# Mutating a nanobody against a Clostridiaceae DUF2922 protein

The starting design is a nanobody modelled against a helix and neighbouring residues of a DUF2922 domain-containing protein from Clostridiaceae. All structures and binding changes here are predictions, not measurements.

Target sequence: MADKSLLMTFVNTEGKKVGLRIDNIKENLTEAEISQAMDLILAKNIFNSSGGELKIKDSAQIVEKNVSKFDMRQL

Starting nanobody: QVQLVESGGGLVQAGGSLRLSCAASGSLADFNVIGWYRQAPGKQRELVAAIILGVLTLYADSVKGRFTLSRDNAKNTVYLQMNSLKPEDTAVYYCNVYHTPDYWGQGTQVTVSS

Here is the predicted structure of the unmutated complex.
Amino acid sequence: MADKSLLMTFVNTEGKKVGLRIDNIKENLTEAEISQAMDLILAKNIFNSSGGELKIKDSAQIVEKNVSKFDMRQL
Amino acid sequence: QVQLVESGGGLVQAGGSLRLSCAASGSLADFNVIGWYRQAPGKQRELVAAIILGVLTLYADSVKGRFTLSRDNAKNTVYLQMNSLKPEDTAVYYCNVYHTPDYWGQGTQVTVSS
């Protein structure tokens, strides 16, 4: 069973990278949806980092975790 | 113009749960960012949770795993389920819809006693 997270990276007014993580993202999240979401985060100024406002969309990545569990008591 | 009315606040002991509701006078489906902020006495208003584009739900680190944001489009209502409440969660909770200018509710008080 795969767990997927979205990691969005921005640059703030001090030029430092700031990451925001969203867990349990839906299947088929598109690049366009991610870009639009990041634009809205900037436009609403949702987060005020310690280095000031977020200014620039830097990158985004989807992180997927796969876990295989084995019951060793049966072997 | 959308009016937002919060409800569900109150006094609760630490470890308890509350469910906040935000009822909107208009369709919430037309808005790209909907969420909850809170403000404790003497502190600045801070984000608690937001739904972005109806598909992404973002939480403040201090509430991850304890709070769940959800939406009922048929009722034009957004819910904040708050579990495992701590005294630090004591604040006025505000519903917000992104717009120019933003729409805000009047707030609902949440008080968590130890």

Numbering runs sequentially along each chain, without an antibody scheme. The binder's CDR1 loop rests Asn32 and Val33 on target Leu40. In CDR2, Ile52 and Leu53 lie along the same helix, while Leu56 reaches target Leu6, Ile22 and Leu29. CDR3 gathers Asn96, Tyr98 and Asp102 around target Lys44.

Each mutant is compared with its parent sequence, the best design so far.

## Tyr98Trp

Q: Does Tyr98Trp tend to improve or spoil binding?

A: It is predicted to spoil it. Tyr98 lies against target Leu40 and Lys44, and with tryptophan the binder cannot be placed reliably. The larger ring may fit poorly.

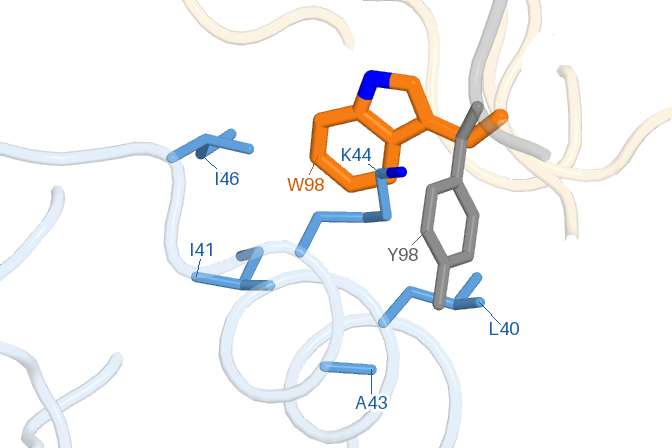
Tyr98Trp near target Leu40 and Lys44, with the old side chain gray, the new one orange and target residues blue. In every panel, a dashed line is a polar contact in that particular model; the text goes by what most predictions agree on, which may be fewer bonds.

## Leu56Met/Tyr98Phe

Q: Is Leu56Met/Tyr98Phe worth making?

A: Probably not; binding is predicted to fall. Flexible methionine replaces a branched side chain on the target's hydrophobic patch, and Tyr98 loses its hydroxyl. No dependable pose emerges to show which matters.

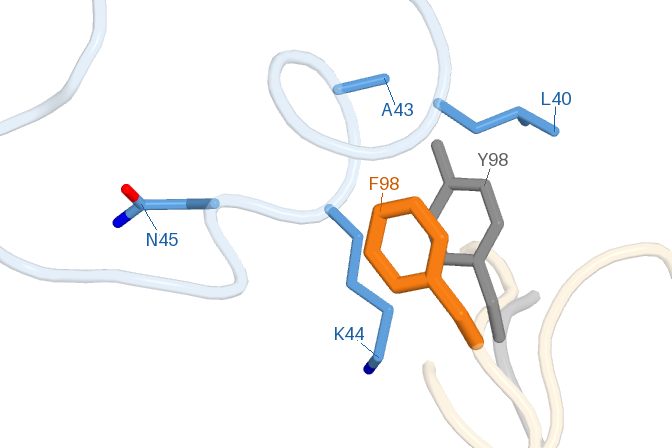
Tyr98Phe laid onto the parent's pose, near target Leu40, Lys44 and Asn45.

## Tyr98Phe

Q: Suppose Tyr98Phe is introduced alone. What happens to binding?

A: It would probably weaken. The pose is again uncertain. Both phenylalanine and tryptophan lack tyrosine's hydroxyl, suggesting that this polar group helps beside target Lys44.

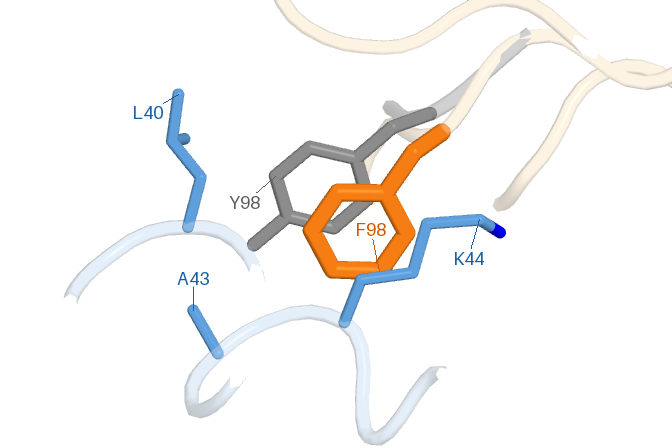
Tyr98Phe laid onto the parent's pose, near target Leu40, Ala43 and Lys44.

## Thr57Glu/Asp102Gln

Q: Is Thr57Glu/Asp102Gln better, worse or equivalent?

A: A much worse binder is predicted, with no settled pose. Thr57 only grazes target Ile22, but Asp102 forms a salt bridge with target Lys44. Neutral glutamine cannot keep that charge pairing, a plausible cause, though Glu57 may contribute.

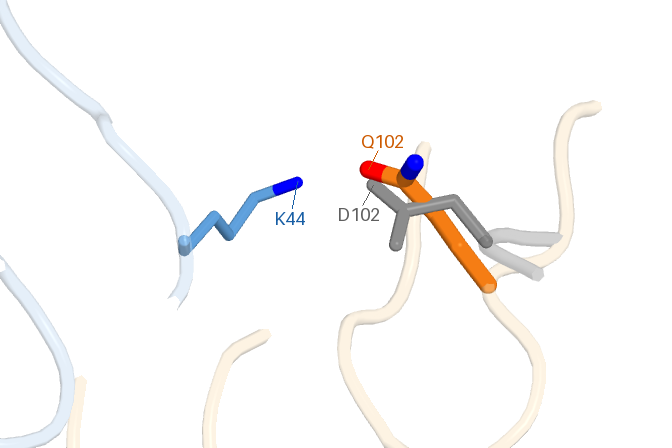
Asp102Gln laid onto the parent's pose, beside target Lys44.

## Val33Phe

Q: Does Val33Phe help or hurt binding?

A: It is predicted to help. Valine touches target Leu40 and Lys44; phenylalanine keeps both and reaches Ile46, probably covering more hydrophobic surface. In the framework, Leu58 gains contact with target Ile22, while Tyr37 loses target Lys44. Phe33 joins the parent sequence.

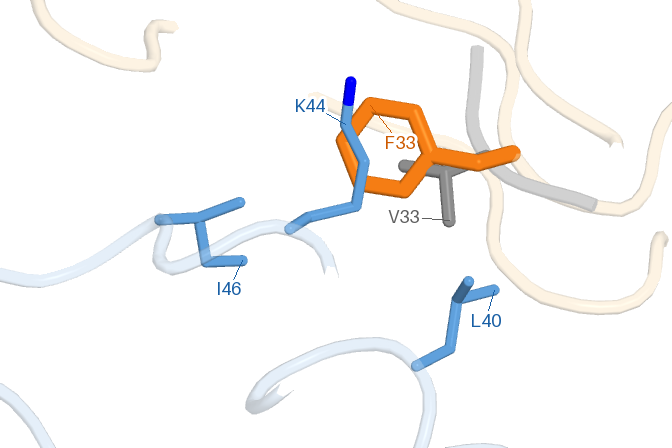
Val33Phe with target Leu40, Lys44 and Ile46.

## Leu53Met/Thr57Val

Q: Is Leu53Met/Thr57Val worth it?

A: Not for binding; no real change is expected. Methionine meets target Gln36 and Ala37 as leucine does, and position 57 still just brushes target Ile22. Binder Tyr37 picks up target Ile46 without evident benefit. Neither mutation is kept.

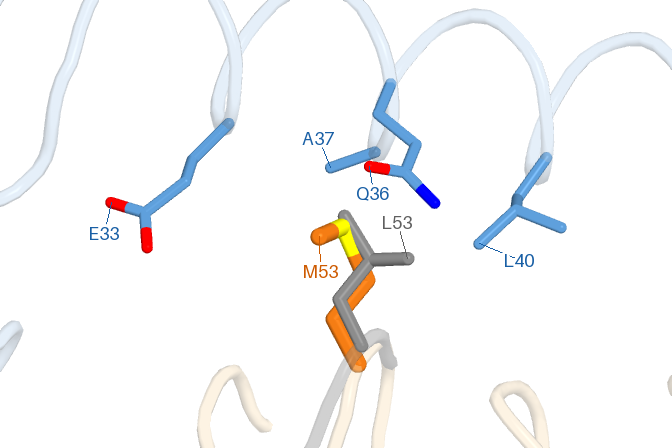
Leu53Met with target Glu33, Gln36, Ala37 and Leu40.

## Ile52Trp/Asp102Tyr

Q: What would Ile52Trp/Asp102Tyr do to binding?

A: It would probably weaken it sharply. No reliable pose is found. Tryptophan may be too bulky for isoleucine's place against target Ala37 and Ile41, but the salt bridge is removed too, so the effects cannot be separated.

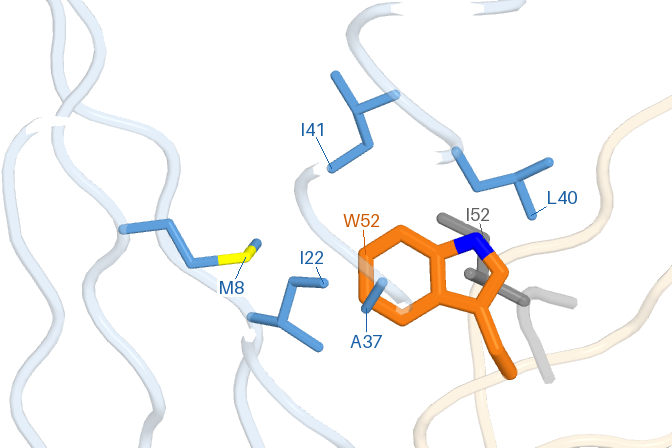
Ile52Trp with target Ala37, Leu40 and Ile41.

## Phe33Tyr/Leu53Ile

Q: Evaluate Phe33Tyr/Leu53Ile: better, worse or equivalent?

A: Equivalent, by prediction. Tyr33 holds target Lys44 and Ile46 but loses Leu40, while Ile53 adds target Glu33 to Gln36 and Ala37. These conservative swaps seem tolerated together, and the parent sequence stays.

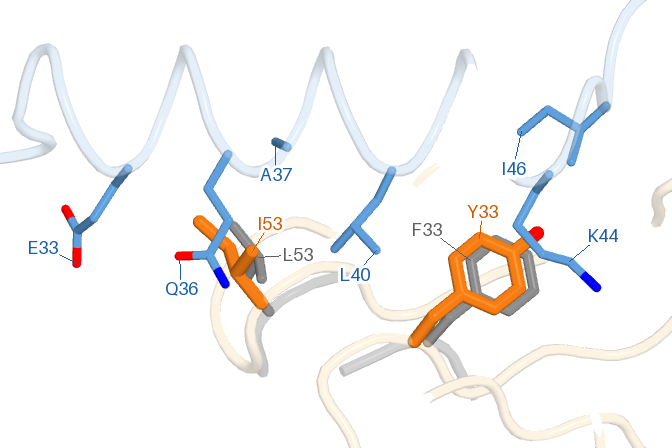
Phe33Tyr and Leu53Ile with target Glu33, Gln36, Ala37, Lys44 and Ile46.

## Phe31Tyr/Asn32Asp

Q: Does Phe31Tyr/Asn32Asp improve or spoil binding?

A: It is predicted to do neither. Position 31 has no lasting target contact either way, and aspartate, shaped much like asparagine, still rests on target Leu40. The pair is set aside.

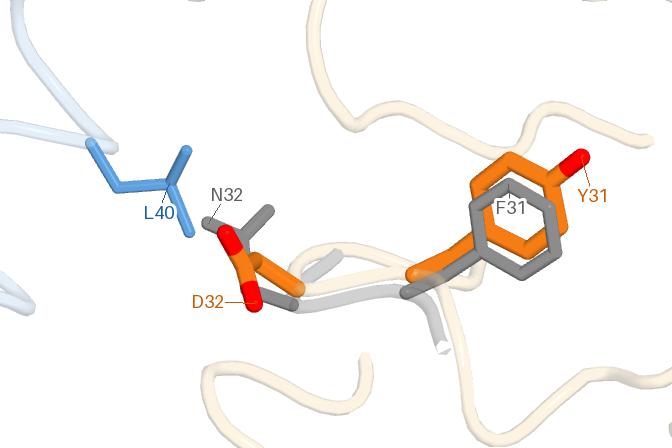
Phe31Tyr and Asn32Asp with target Leu40.

## Phe33Glu

Q: Is Phe33Glu worth a try?

A: Probably not; predicted binding falls steeply. The mutant has no convincing pose. Although target Lys44 offers an opposite charge, Phe33 also covers target Leu40 and Ile46, which are likely poor company for a carboxylate.

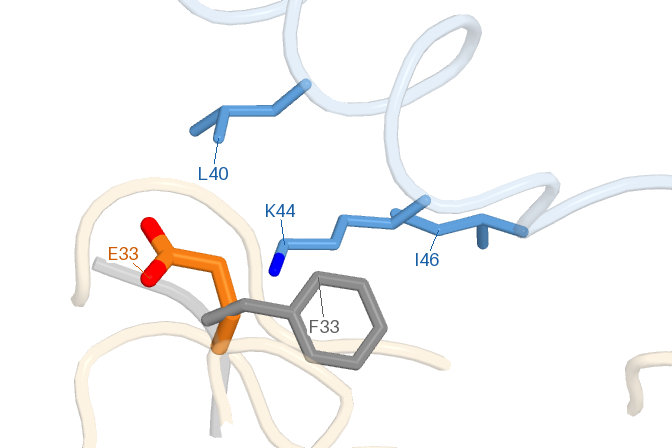
Phe33Glu with target Leu40, Lys44 and Ile46.

## Leu56Tyr

Q: Suppose the binder carries Leu56Tyr. What happens?

A: Binding would probably be far weaker. In this parent, Leu56 nestles against target Ile22, Ile25 and Leu29. A large ring with a polar tip may not suit that hydrophobic patch, though the mutant's placement is too uncertain to confirm this.

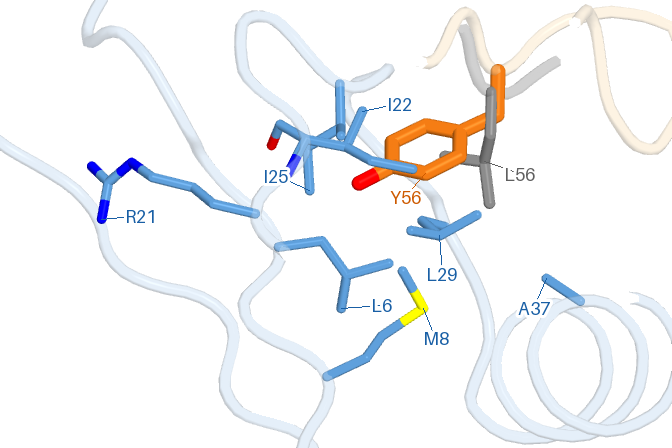
Leu56Tyr laid onto the parent's pose, near target Ile22, Ile25 and Leu29.

## Val55Thr/Thr57Tyr

Q: Is Val55Thr/Thr57Tyr better, worse or equivalent?

A: A better binder is predicted. Thr55 lightly touches target Lys26, where valine has no steady contact, and Tyr57 skims target Ile22 as threonine does. These faint contacts do not explain the gain. Both mutations enter the parent sequence.

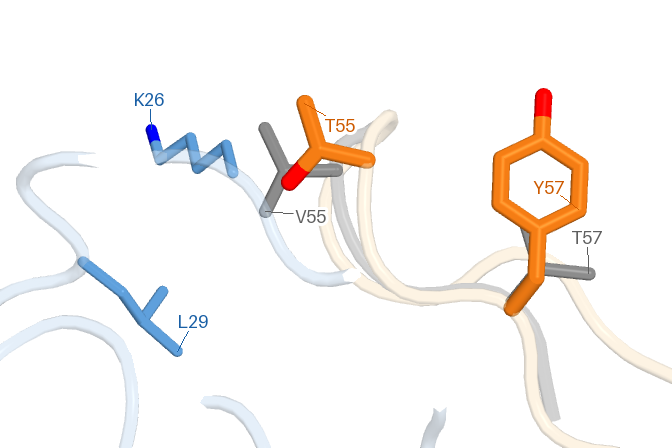
Val55Thr and Thr57Tyr with target Lys26 and Leu29.

## Ile52Leu/Pro101Leu

Q: Does Ile52Leu/Pro101Leu tend to improve or spoil binding?

A: It is predicted to improve it. Leu52 keeps target Ala37 and Ile41 and adds Leu40, so its different branching may suit the helix. Position 101 has no steady contact before or after, but losing proline could alter CDR3's flexibility. Both are carried forward, with their shares unknown.

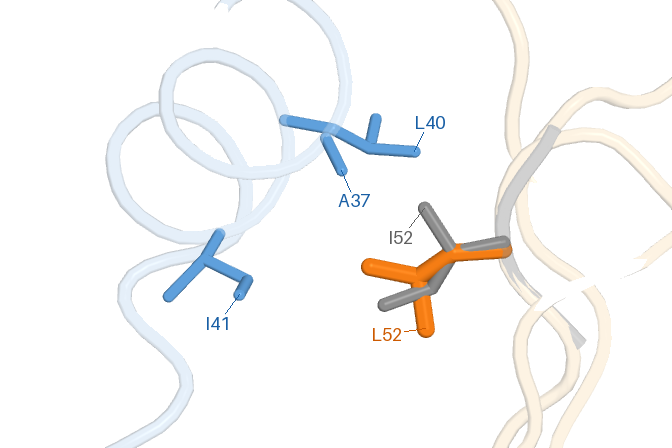
Ile52Leu with target Ala37, Leu40 and Ile41.

## Asp102Tyr

Q: Is Asp102Tyr worth making alone?

A: Probably not; a large loss of binding is predicted. Tyrosine still lies against target Lys44 but cannot form aspartate's salt bridge. Every mutant lacking Asp102 fares badly, suggesting that its charge matters more than contact alone.

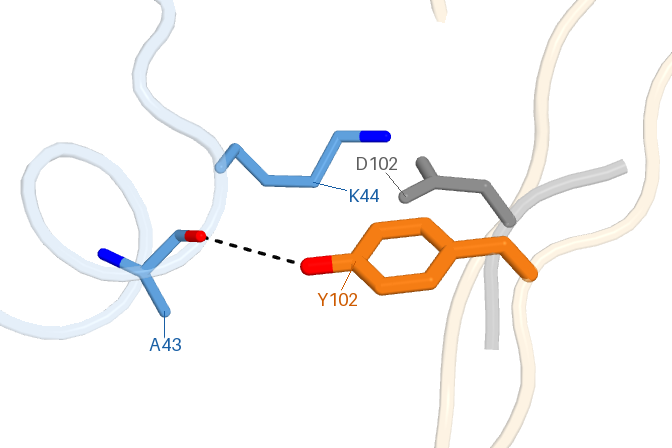
Asp102Tyr with target Ala43 and Lys44.

## Leu53Tyr/Leu58Ser

Q: What would happen to binding with Leu53Tyr/Leu58Ser?

A: It would probably weaken greatly. Tyr53 adds target Leu40 to Gln36 and Ala37, and Ser58 still meets target Ile22. Small, polar serine may cover that isoleucine less well than leucine, or tyrosine may crowd the helix; the contacts do not settle it.

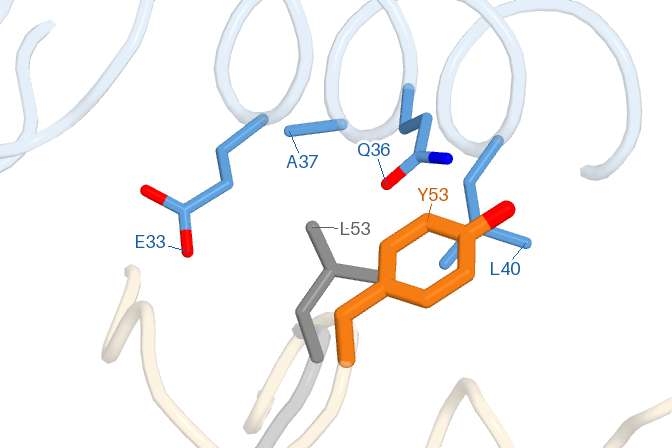
Leu53Tyr with target Gln36, Ala37 and Leu40.

## Leu52Phe/Leu53Val

Q: Evaluate Leu52Phe/Leu53Val: better, worse or equivalent?

A: Far worse, by prediction. Phe52 keeps target Leu40 and Ile41 but trades Ala37 for Ile46, while Val53 retains target Gln36 and Ala37. Binder Leu47, Thr55 and Leu56 gain packing against target Phe47, Lys26 and Leu6, respectively. The added contacts may reflect a shifted, poorer fit, and either mutation could be responsible.

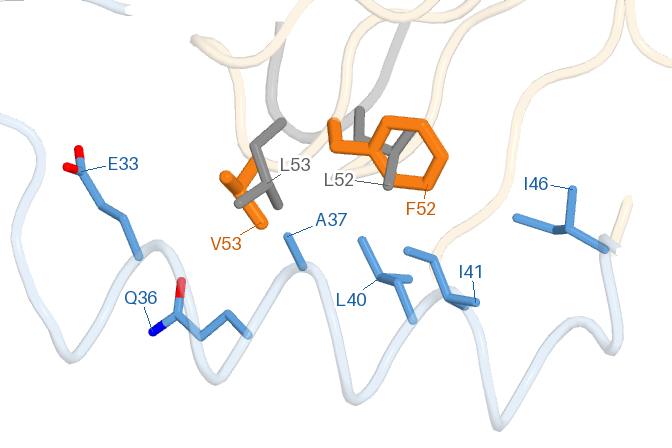
Leu52Phe and Leu53Val with target Gln36, Ala37, Leu40, Ile41 and Ile46.

## Tyr57Ile/His99Ser

Q: Does Tyr57Ile/His99Ser help or hurt binding?

A: It is expected to do neither. Position 57 still only grazes target Ile22, and position 99 remains without steady contact. Binder Tyr37 gains target Lys44 and Leu56 gains target Ile25, while Leu52 loses target Leu40. The parent sequence stands.

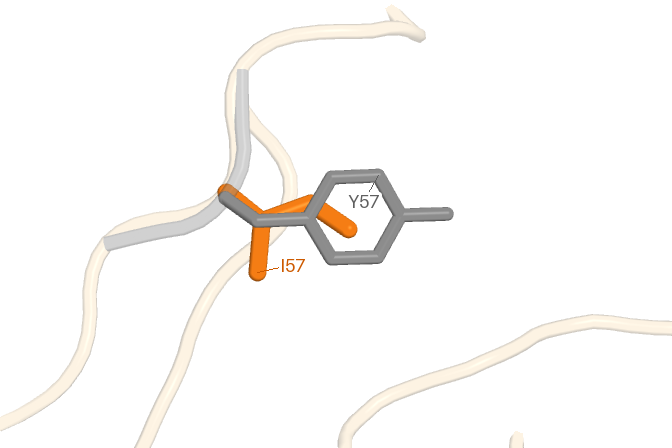
Tyr57Ile, with no target residue close enough to draw.

## The design with Val33Phe/Ile52Leu/Val55Thr/Thr57Tyr/Pro101Leu

The best design carries these five mutations. It is predicted to bind far better than the start, with moderate confidence in its modelled interface.

Final nanobody: QVQLVESGGGLVQAGGSLRLSCAASGSLADFNFIGWYRQAPGKQRELVAAILLGTLYLYADSVKGRFTLSRDNAKNTVYLQMNSLKPEDTAVYYCNVYHTLDYWGQGTQVTVSS

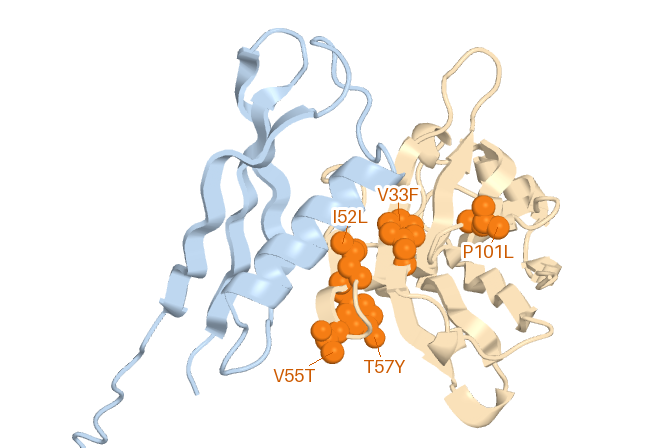
The final complex, with the target pale blue, the binder pale orange and changed side chains as orange spheres.

## What this target wants

The predictions favor hydrophobic cover along the target's helix. That means an aromatic ring at binder position 33, over target Leu40, Lys44 and Ile46, and medium-sized aliphatic side chains at 52 and 53, around target Ala37. Binder Leu56 and Leu58 extend the cover to target Ile22.

They also favor polar partners for target Lys44: a salt bridge from Asp102, with Tyr98 alongside. Binder Asn96 adds a hydrogen bond, though no mutant tests it. At the rim, binder positions 31, 55, 57, 99 and 101 appear more forgiving.

The clearest changes to avoid in the binder are glutamate at 33, tyrosine at 56, other aromatic rings at 98 and loss of the negative charge at 102. Large rings at 52 or 53 and serine at 58 also look unfavorable, although that evidence comes only from paired mutations.